Nanobody variants against mitomycin resistance protein

The target is bacterial mitomycin resistance protein: MPKAETAALAKVLTDIPNIGASIAQDLHSVGINTPADVAHMDPLAVFEALRTPMGHRHDLCVLDTFMAAKKFMNGGPRQPWWDFTAERKALLAKHDRR

The starting nanobody, numbered sequentially rather than by an antibody scheme: EVQLVESGGGVVQPGGSLRLSCAASGFDINFYVMAWYRQAAGIERELIASITIVGRGDYVDSVKGRFTISRDNSENTMYLQMNSLRAEDTGLYYCARKQTVRSRPDYWGQGTLVTVSS

Folding the sequences together gives this model.
């Protein structure tokens, strides 16, 4: 299935780079239904909301995937999710408290 | 301990407005689908509105355009603004927490009574 070249060409969740059918179904389960929803989501909030529904599949690279998808939907280039691992680690360090 | 406490119910004339509140404790509402259910006399509880984690409200047809669901994450509180109230809106209104948009609620409030009568 070809992925969209730009945000404007993404019609359904699976058109978004890094978003496969399984992750799209997970997003639907918490009310993220359209590419526009992905553009507006908070990746960390969505990641936390999916902890119970995803169970054992809820690893940290899922958050990387959401960060990549949001950036793409806001005009960023197609990038693999692993480009976002450093940014995700920084994000989570900000949410650690003493 | 998870708790949901509704408030704001009362008696109102047809065409009037009410704002219901649901104060949540024991969890962060930002991470859950939250919903309002309504129960009229002799009828099962029915879902009337839900709010997703991106803040999008979904409504049943009978309340669409008249009711608005919202939340204030800083107050950990969900709201239901009810406008253009009708006699058929009379009932107990329950705040509920859901794991997913399709799941049954895992926690309920005690309910707040709304009576629409002239």
């Amino acid at each position: 299935m070809p992925k969209a070249e730009t945000a404007a060409l993404a019609k359904v969740l699976t058109d978004i780079p890094n978003i496969g059918a399984s992750i799209a179904q997970d997003l639907h389960s918490v009310g993220i239904n359209t590419p526009a929803d992905v553009a507006h989501m908070d990746p960390l909030a969505v990641f936390e909301a999916l902890r119970t529904p995803m169970g054992h599949r809820h690893d940290l690279c899922v958050l990387d995937t959401f960060m990549a998808a949001k950036k793409f939907m806001n005009g960023g280039p197609r990038q693999p999710w692993w480009d976002f691992t450093a940014e995700r680690k920084a994000l989570l360090a900000k949410h650690d408290r003493r | 301990e998870v708790q949901l406490v509704e408030s704001g119910g009362g008696v109102v004339q047809p065409g009037g407005s009410l704002r219901l509140s649901c104060a949540a404790s024991g969890f962060d509402i930002n991470f859950y689908v939250m919903a309002w259910y309504r129960q009229a006399a002799g009828i099962e509880r029915e879902l009337i509105a839900s709010i997703t984690i991106v803040g999008r409200g979904d409504y049943v047809d009978s309340v669409k355009g008249r009711f608005t669901i919202s939340r204030d994450n800083s107050e950990n509180t969900m709201y239901l603004q009810m406008n253009s109230l009708r006699a058929e809106d009379t009932g107990l209104y329950y705040c509920a927490r859901k794991q997913t948009v399709r799941s049954r609620p895992d926690y309920w409030g005690q309910g707040t009574l709304v009576t629409v009568s002239s």

All structures and binding changes here are computed predictions, not laboratory measurements.

Where does the binder candidate F31N, T52R, V101E land relative to its parent, the best design so far?

Prediction: Below it, so the starting design stays. In the parent, F31 in CDR1 rests on target A45 and E48, and T52 in CDR2 touches target G31. V101 in CDR3 lies against target S29 and V30, with a backbone hydrogen bond to S29. The candidate cannot be placed reliably, perhaps because polar and charged groups suit these close contacts poorly.

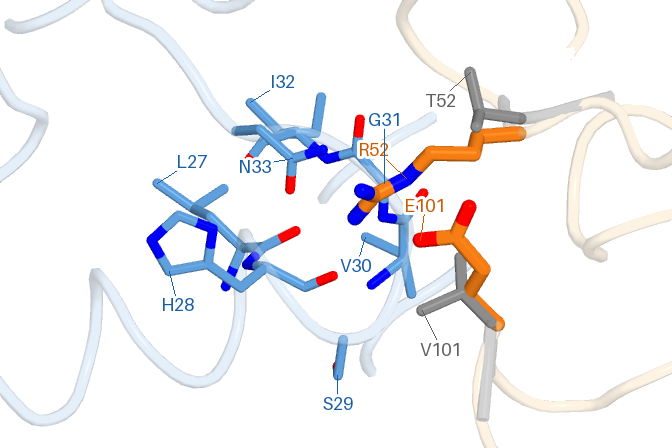
V101E and T52R overlaid on the parent's pose near target S29, V30 and G31, with old side chains gray, new ones orange and the target blue. These views use one predicted model apiece and draw its polar contacts as dashes; a bond that most other predictions lack is treated as absent in the text.

How do T52V and I53P alter the way the binder recognises the target?

Prediction: Recognition worsens. The parent's I53 in CDR2 covers a hydrophobic patch of target V30, V46 and A49, while the candidate's position is uncertain. Proline may distort the loop, though binder position 52 also loses its hydroxyl beside target G31.

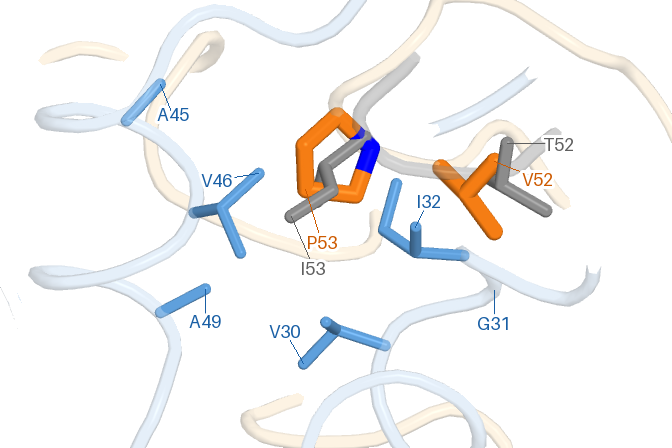
I53P and T52V near target V30, G31, V46 and A49.

Do V54Y and Q99N weaken binding?

Prediction: Yes, they do. Binder V54 in CDR2 nestles against target I32 and M41, and binder Q99 in CDR3 reaches target T52. No dependable pose emerges after the swaps. Tyrosine may be too bulky, or asparagine too short.

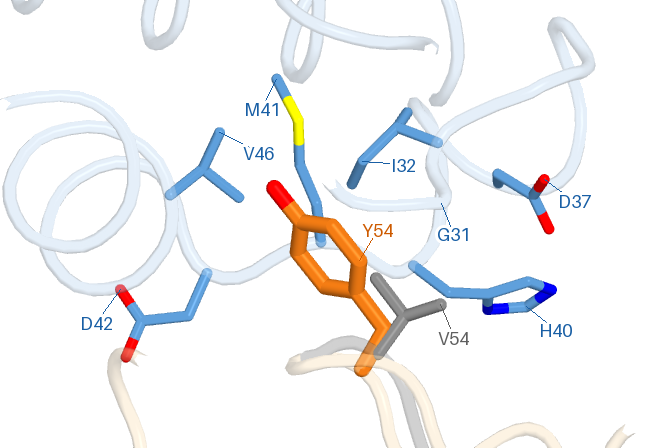
V54Y overlaid on the parent's pose near target I32, D37 and M41.

Would F31Y, T52M and Q99W hurt the binder's grip on the target?

Prediction: Yes, they would weaken it. The original residues touch target A45 and E48, G31, and T52, respectively. Every replacement is larger, so crowding is plausible, but the modelled complex is too uncertain to show where.

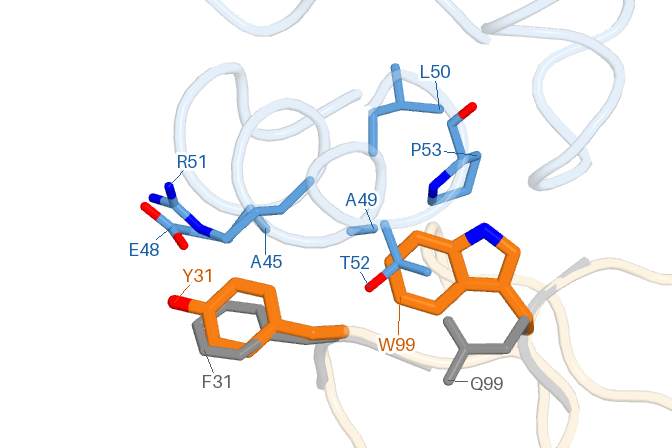
F31Y and Q99W overlaid on the parent's pose near target A45, E48 and T52.

Where does the Q99R candidate land relative to the parent?

Prediction: Below it. Glutamine leans on target T52, and arginine alone is enough to leave the binder without a clear placement. A long, positively charged side chain seems ill suited to this helical surface.

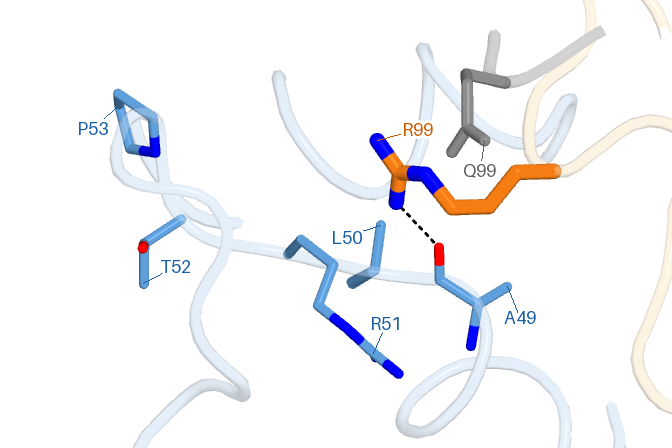
Q99R near target A49, T52 and P53.

How do M34R and V101F alter recognition of the target?

Prediction: Recognition worsens. Binder M34 in CDR1 has no lasting target contact, whereas V101 fits against target S29 and V30. The candidate's contacts are unresolved. Arginine might disturb the nanobody's fold, or phenylalanine might crowd the backbone bond to target S29.

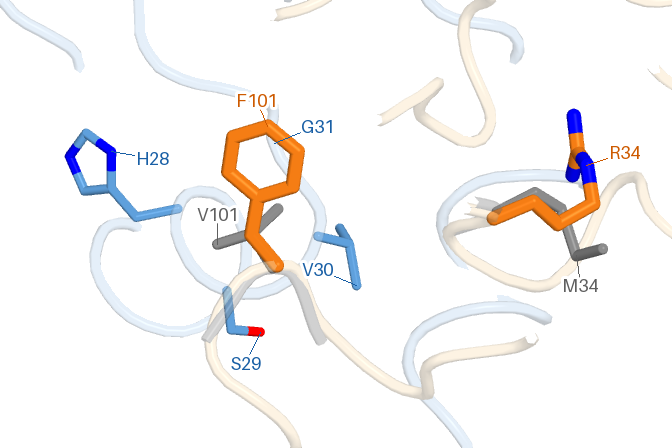
V101F and M34R overlaid on the parent's pose, with target S29 and V30.

Does I53L weaken binding?

Prediction: No, it strengthens it, and this candidate becomes the parent. Isoleucine touches target V30, V46 and A49; leucine keeps only V46, while binder V54 gains contact with target D37. These contacts do not readily explain the gain. Moving the branch away from the backbone may let CDR2 settle better while staying hydrophobic.

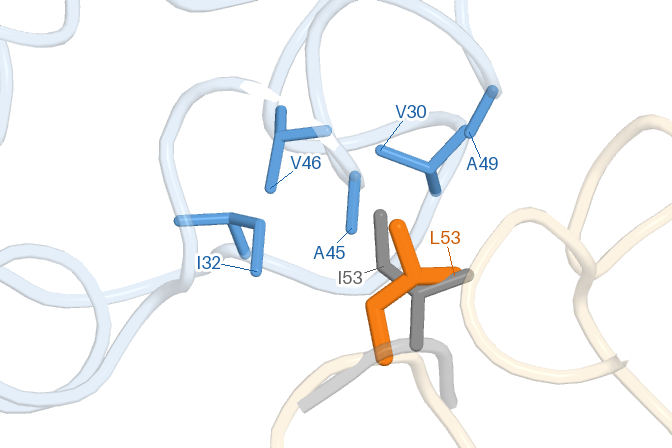
I53L near target V30, V46 and A49.

Would N30T, F31Y and L53T hurt the binder's grip?

Prediction: Yes, they would weaken it greatly. In the parent, N30 in CDR1 grazes target D42 and A45, F31 meets target A45 and E48, and L53 meets target V46. The candidate has no reliable pose. A small, polar threonine facing the hydrophobic patch is a plausible cause, but it is not tested alone.

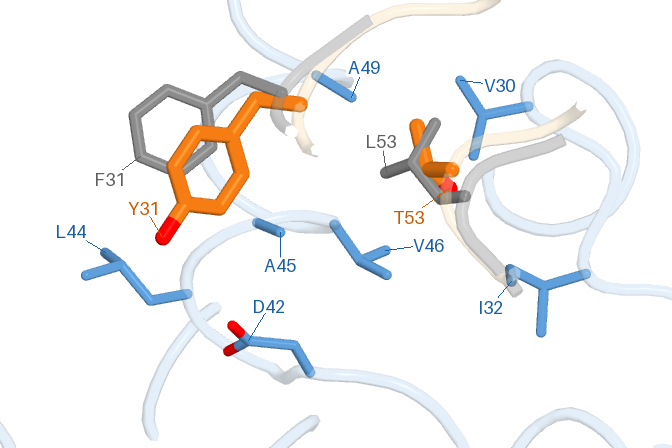
L53T and F31Y overlaid on the parent's pose near target A45, V46 and A49.

Where does the Q99V, V101S candidate land relative to the parent?

Prediction: Far below it. Here binder Q99 only brushes target V30, A49 and T52, while binder V101 holds its backbone bond and its contacts with target S29 and V30. Serine may offer too little nonpolar surface there, although the candidate's placement is unclear and either swap could contribute.

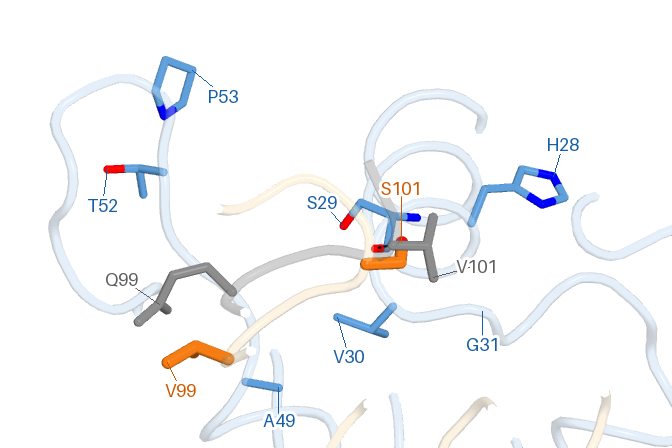
V101S and Q99V near target S29, V30 and T52.

How do D28T, F31Y and G55D alter recognition of the target?

Prediction: Recognition improves greatly, and all three swaps pass into the new parent. Y31 lies on target A45 and E48 as phenylalanine does, and binder positions 28 in CDR1 and 55 in CDR2 make no persistent target contact before or after. The contacts therefore leave the gain unexplained. F31Y also appears in poorer candidates and cannot take the credit alone.

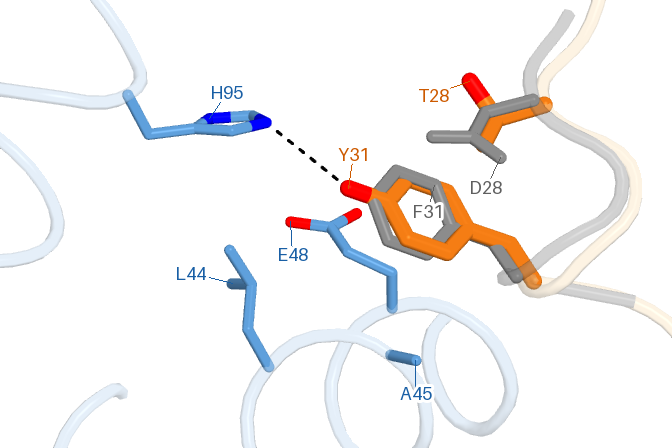
F31Y and D28T with target L44, A45, E48 and H95.

Do Y31K and V54W weaken binding?

Prediction: Yes, severely. Lysine removes the ring lying along target A45 and E48, and tryptophan replaces a compact valine against target I32, D37 and M41. No trustworthy pose remains. Lost ring contact or crowding may outweigh any attraction between lysine and target E48.

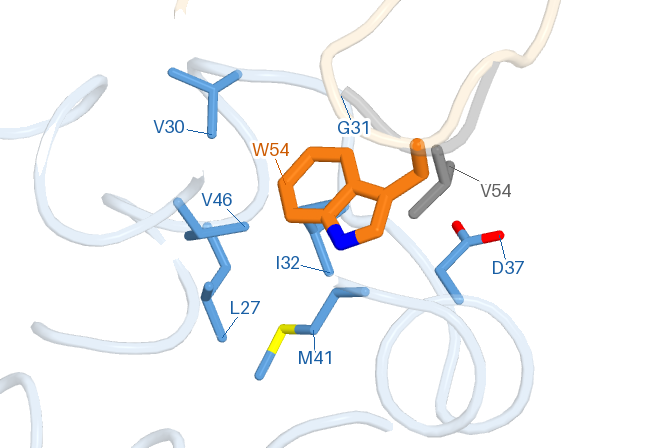
V54W overlaid on the parent's pose near target I32, D37 and M41.

Would N30D and L53Y hurt the binder's grip?

Prediction: Yes, they would weaken it sharply. This parent's L53 sits on target V46 and A49, and its N30 skims target D42 and A45. The candidate's fit is unresolved, but tyrosine may overfill the patch, and aspartate may repel target D42.

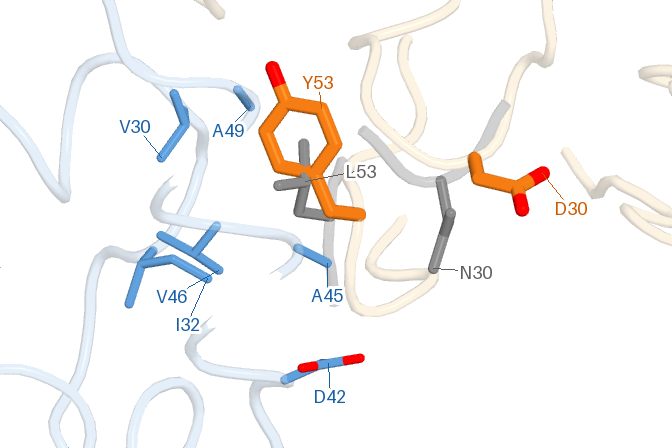
L53Y and N30D near target D42, V46 and A49.

Where does the N30R, L53M candidate land relative to the parent?

Prediction: Far below it. Arginine could in principle pair with target D42, and methionine keeps a hydrophobic group for target V46 and A49, yet no convincing complex forms. The patch may prefer leucine's branched shape, or arginine may not fit.

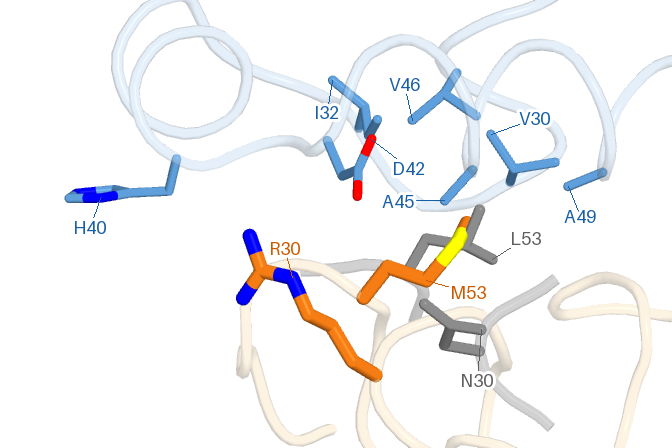
L53M and N30R near target D42, V46 and A49.

How do N30I and T100L alter recognition of the target?

Prediction: Recognition becomes much worse. I30 grazes target D42 and A45 just as asparagine does. In CDR3, T100 spans target S29 and P53, but L100 keeps only S29. Binder V33, L53 and Q99 lose contact with target V30, A49 and T52, respectively, although Q99 gains a hydrogen bond to the backbone of target A49. These scattered losses suggest that the binder shifts.

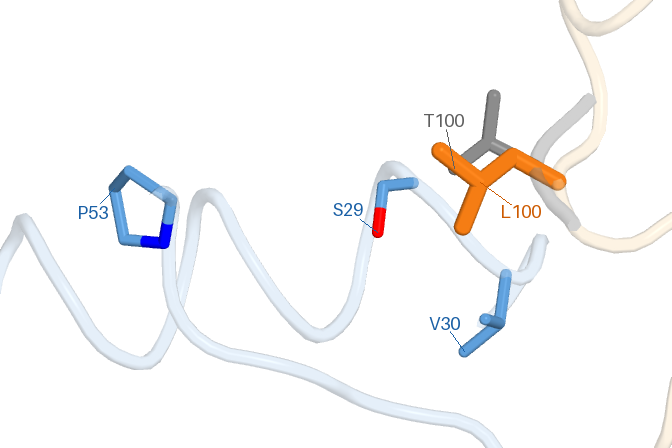
T100L near target S29, V30 and P53.

Do Y31F, V33N and R56Y weaken binding?

Prediction: Yes, by a wide margin. The parent's R56 in CDR2 forms a salt bridge with target D37 and a hydrogen bond to the backbone of target G31. Tyrosine cannot supply that charge. V33N also puts a polar CDR1 group by target V30, and Y31F removes the hydroxyl from the ring on target A45 and E48. The candidate lacks a settled pose, and any of these changes may matter.

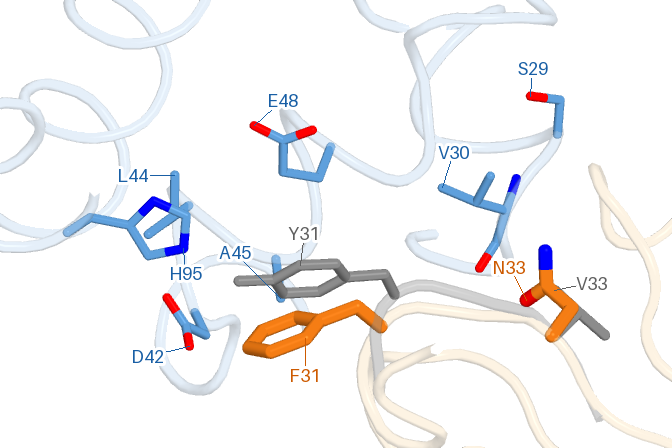
Y31F and V33N overlaid on the parent's pose near target V30, A45 and E48.

Would T52N and Q99L hurt the binder's grip?

Prediction: No, they would improve it, and both are kept. Binder N52 retains threonine's contact with target G31 and adds a hydrogen bond to its backbone. L99 gives target T52 a nonpolar partner in place of glutamine. Binder L53 leaves target V46 but now touches target V30 and bonds with it backbone to backbone. The new hydrogen bonds may explain the gain, though neither swap is tested alone.

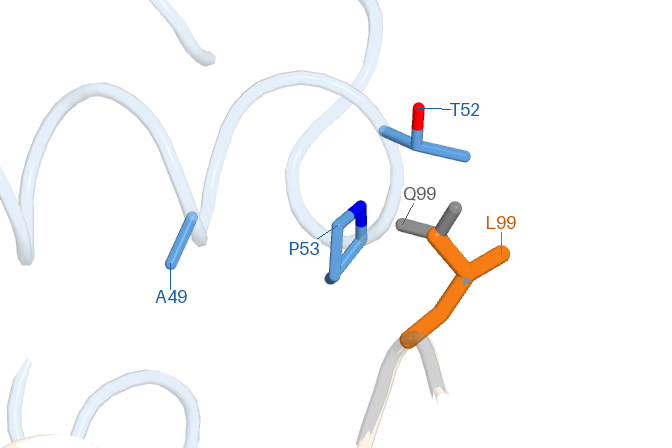
Q99L near target A49, T52 and P53.

The best design carries D28T, F31Y, T52N, I53L, G55D and Q99L, has a confidently modelled interface, and is predicted to bind far better than the start: EVQLVESGGGVVQPGGSLRLSCAASGFTINYYVMAWYRQAAGIERELIASINLVDRGDYVDSVKGRFTISRDNSENTMYLQMNSLRAEDTGLYYCARKLTVRSRPDYWGQGTLVTVSS

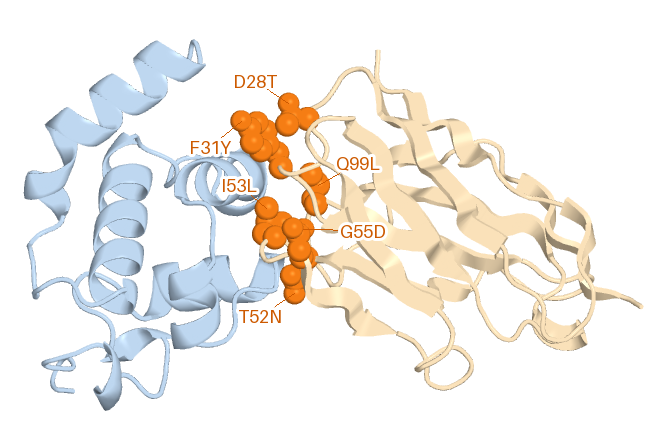
The final complex, with the target pale blue, the binder pale orange and side chains that differ from the start as orange spheres.

The predictions favor a binder that hydrogen-bonds to the target's backbone from S29 to G31 and covers the nearby helices with moderately sized side chains. In CDR2, that means N52 for target G31, a branched, hydrophobic L53 for target V30, A45 and A49, a compact V54 for target D37 and M41, and a positive R56 for target D37 and G31. In CDR1, an aromatic residue at 31 suits target A45 and E48. In CDR3, the favored set is an uncharged L99 against target T52, a small T100 against target S29 and P53, and a nonpolar V101 against target S29 and V30.

The predictions argue against arginine at binder position 99 and prefer leucine to isoleucine at 53. Less certainly, because the swaps come in combination, they disfavor proline, threonine, tyrosine or methionine at binder position 53, large rings at 54, leucine at 100, and losing the ring at 31, the arginine at 56 or the valine at 101.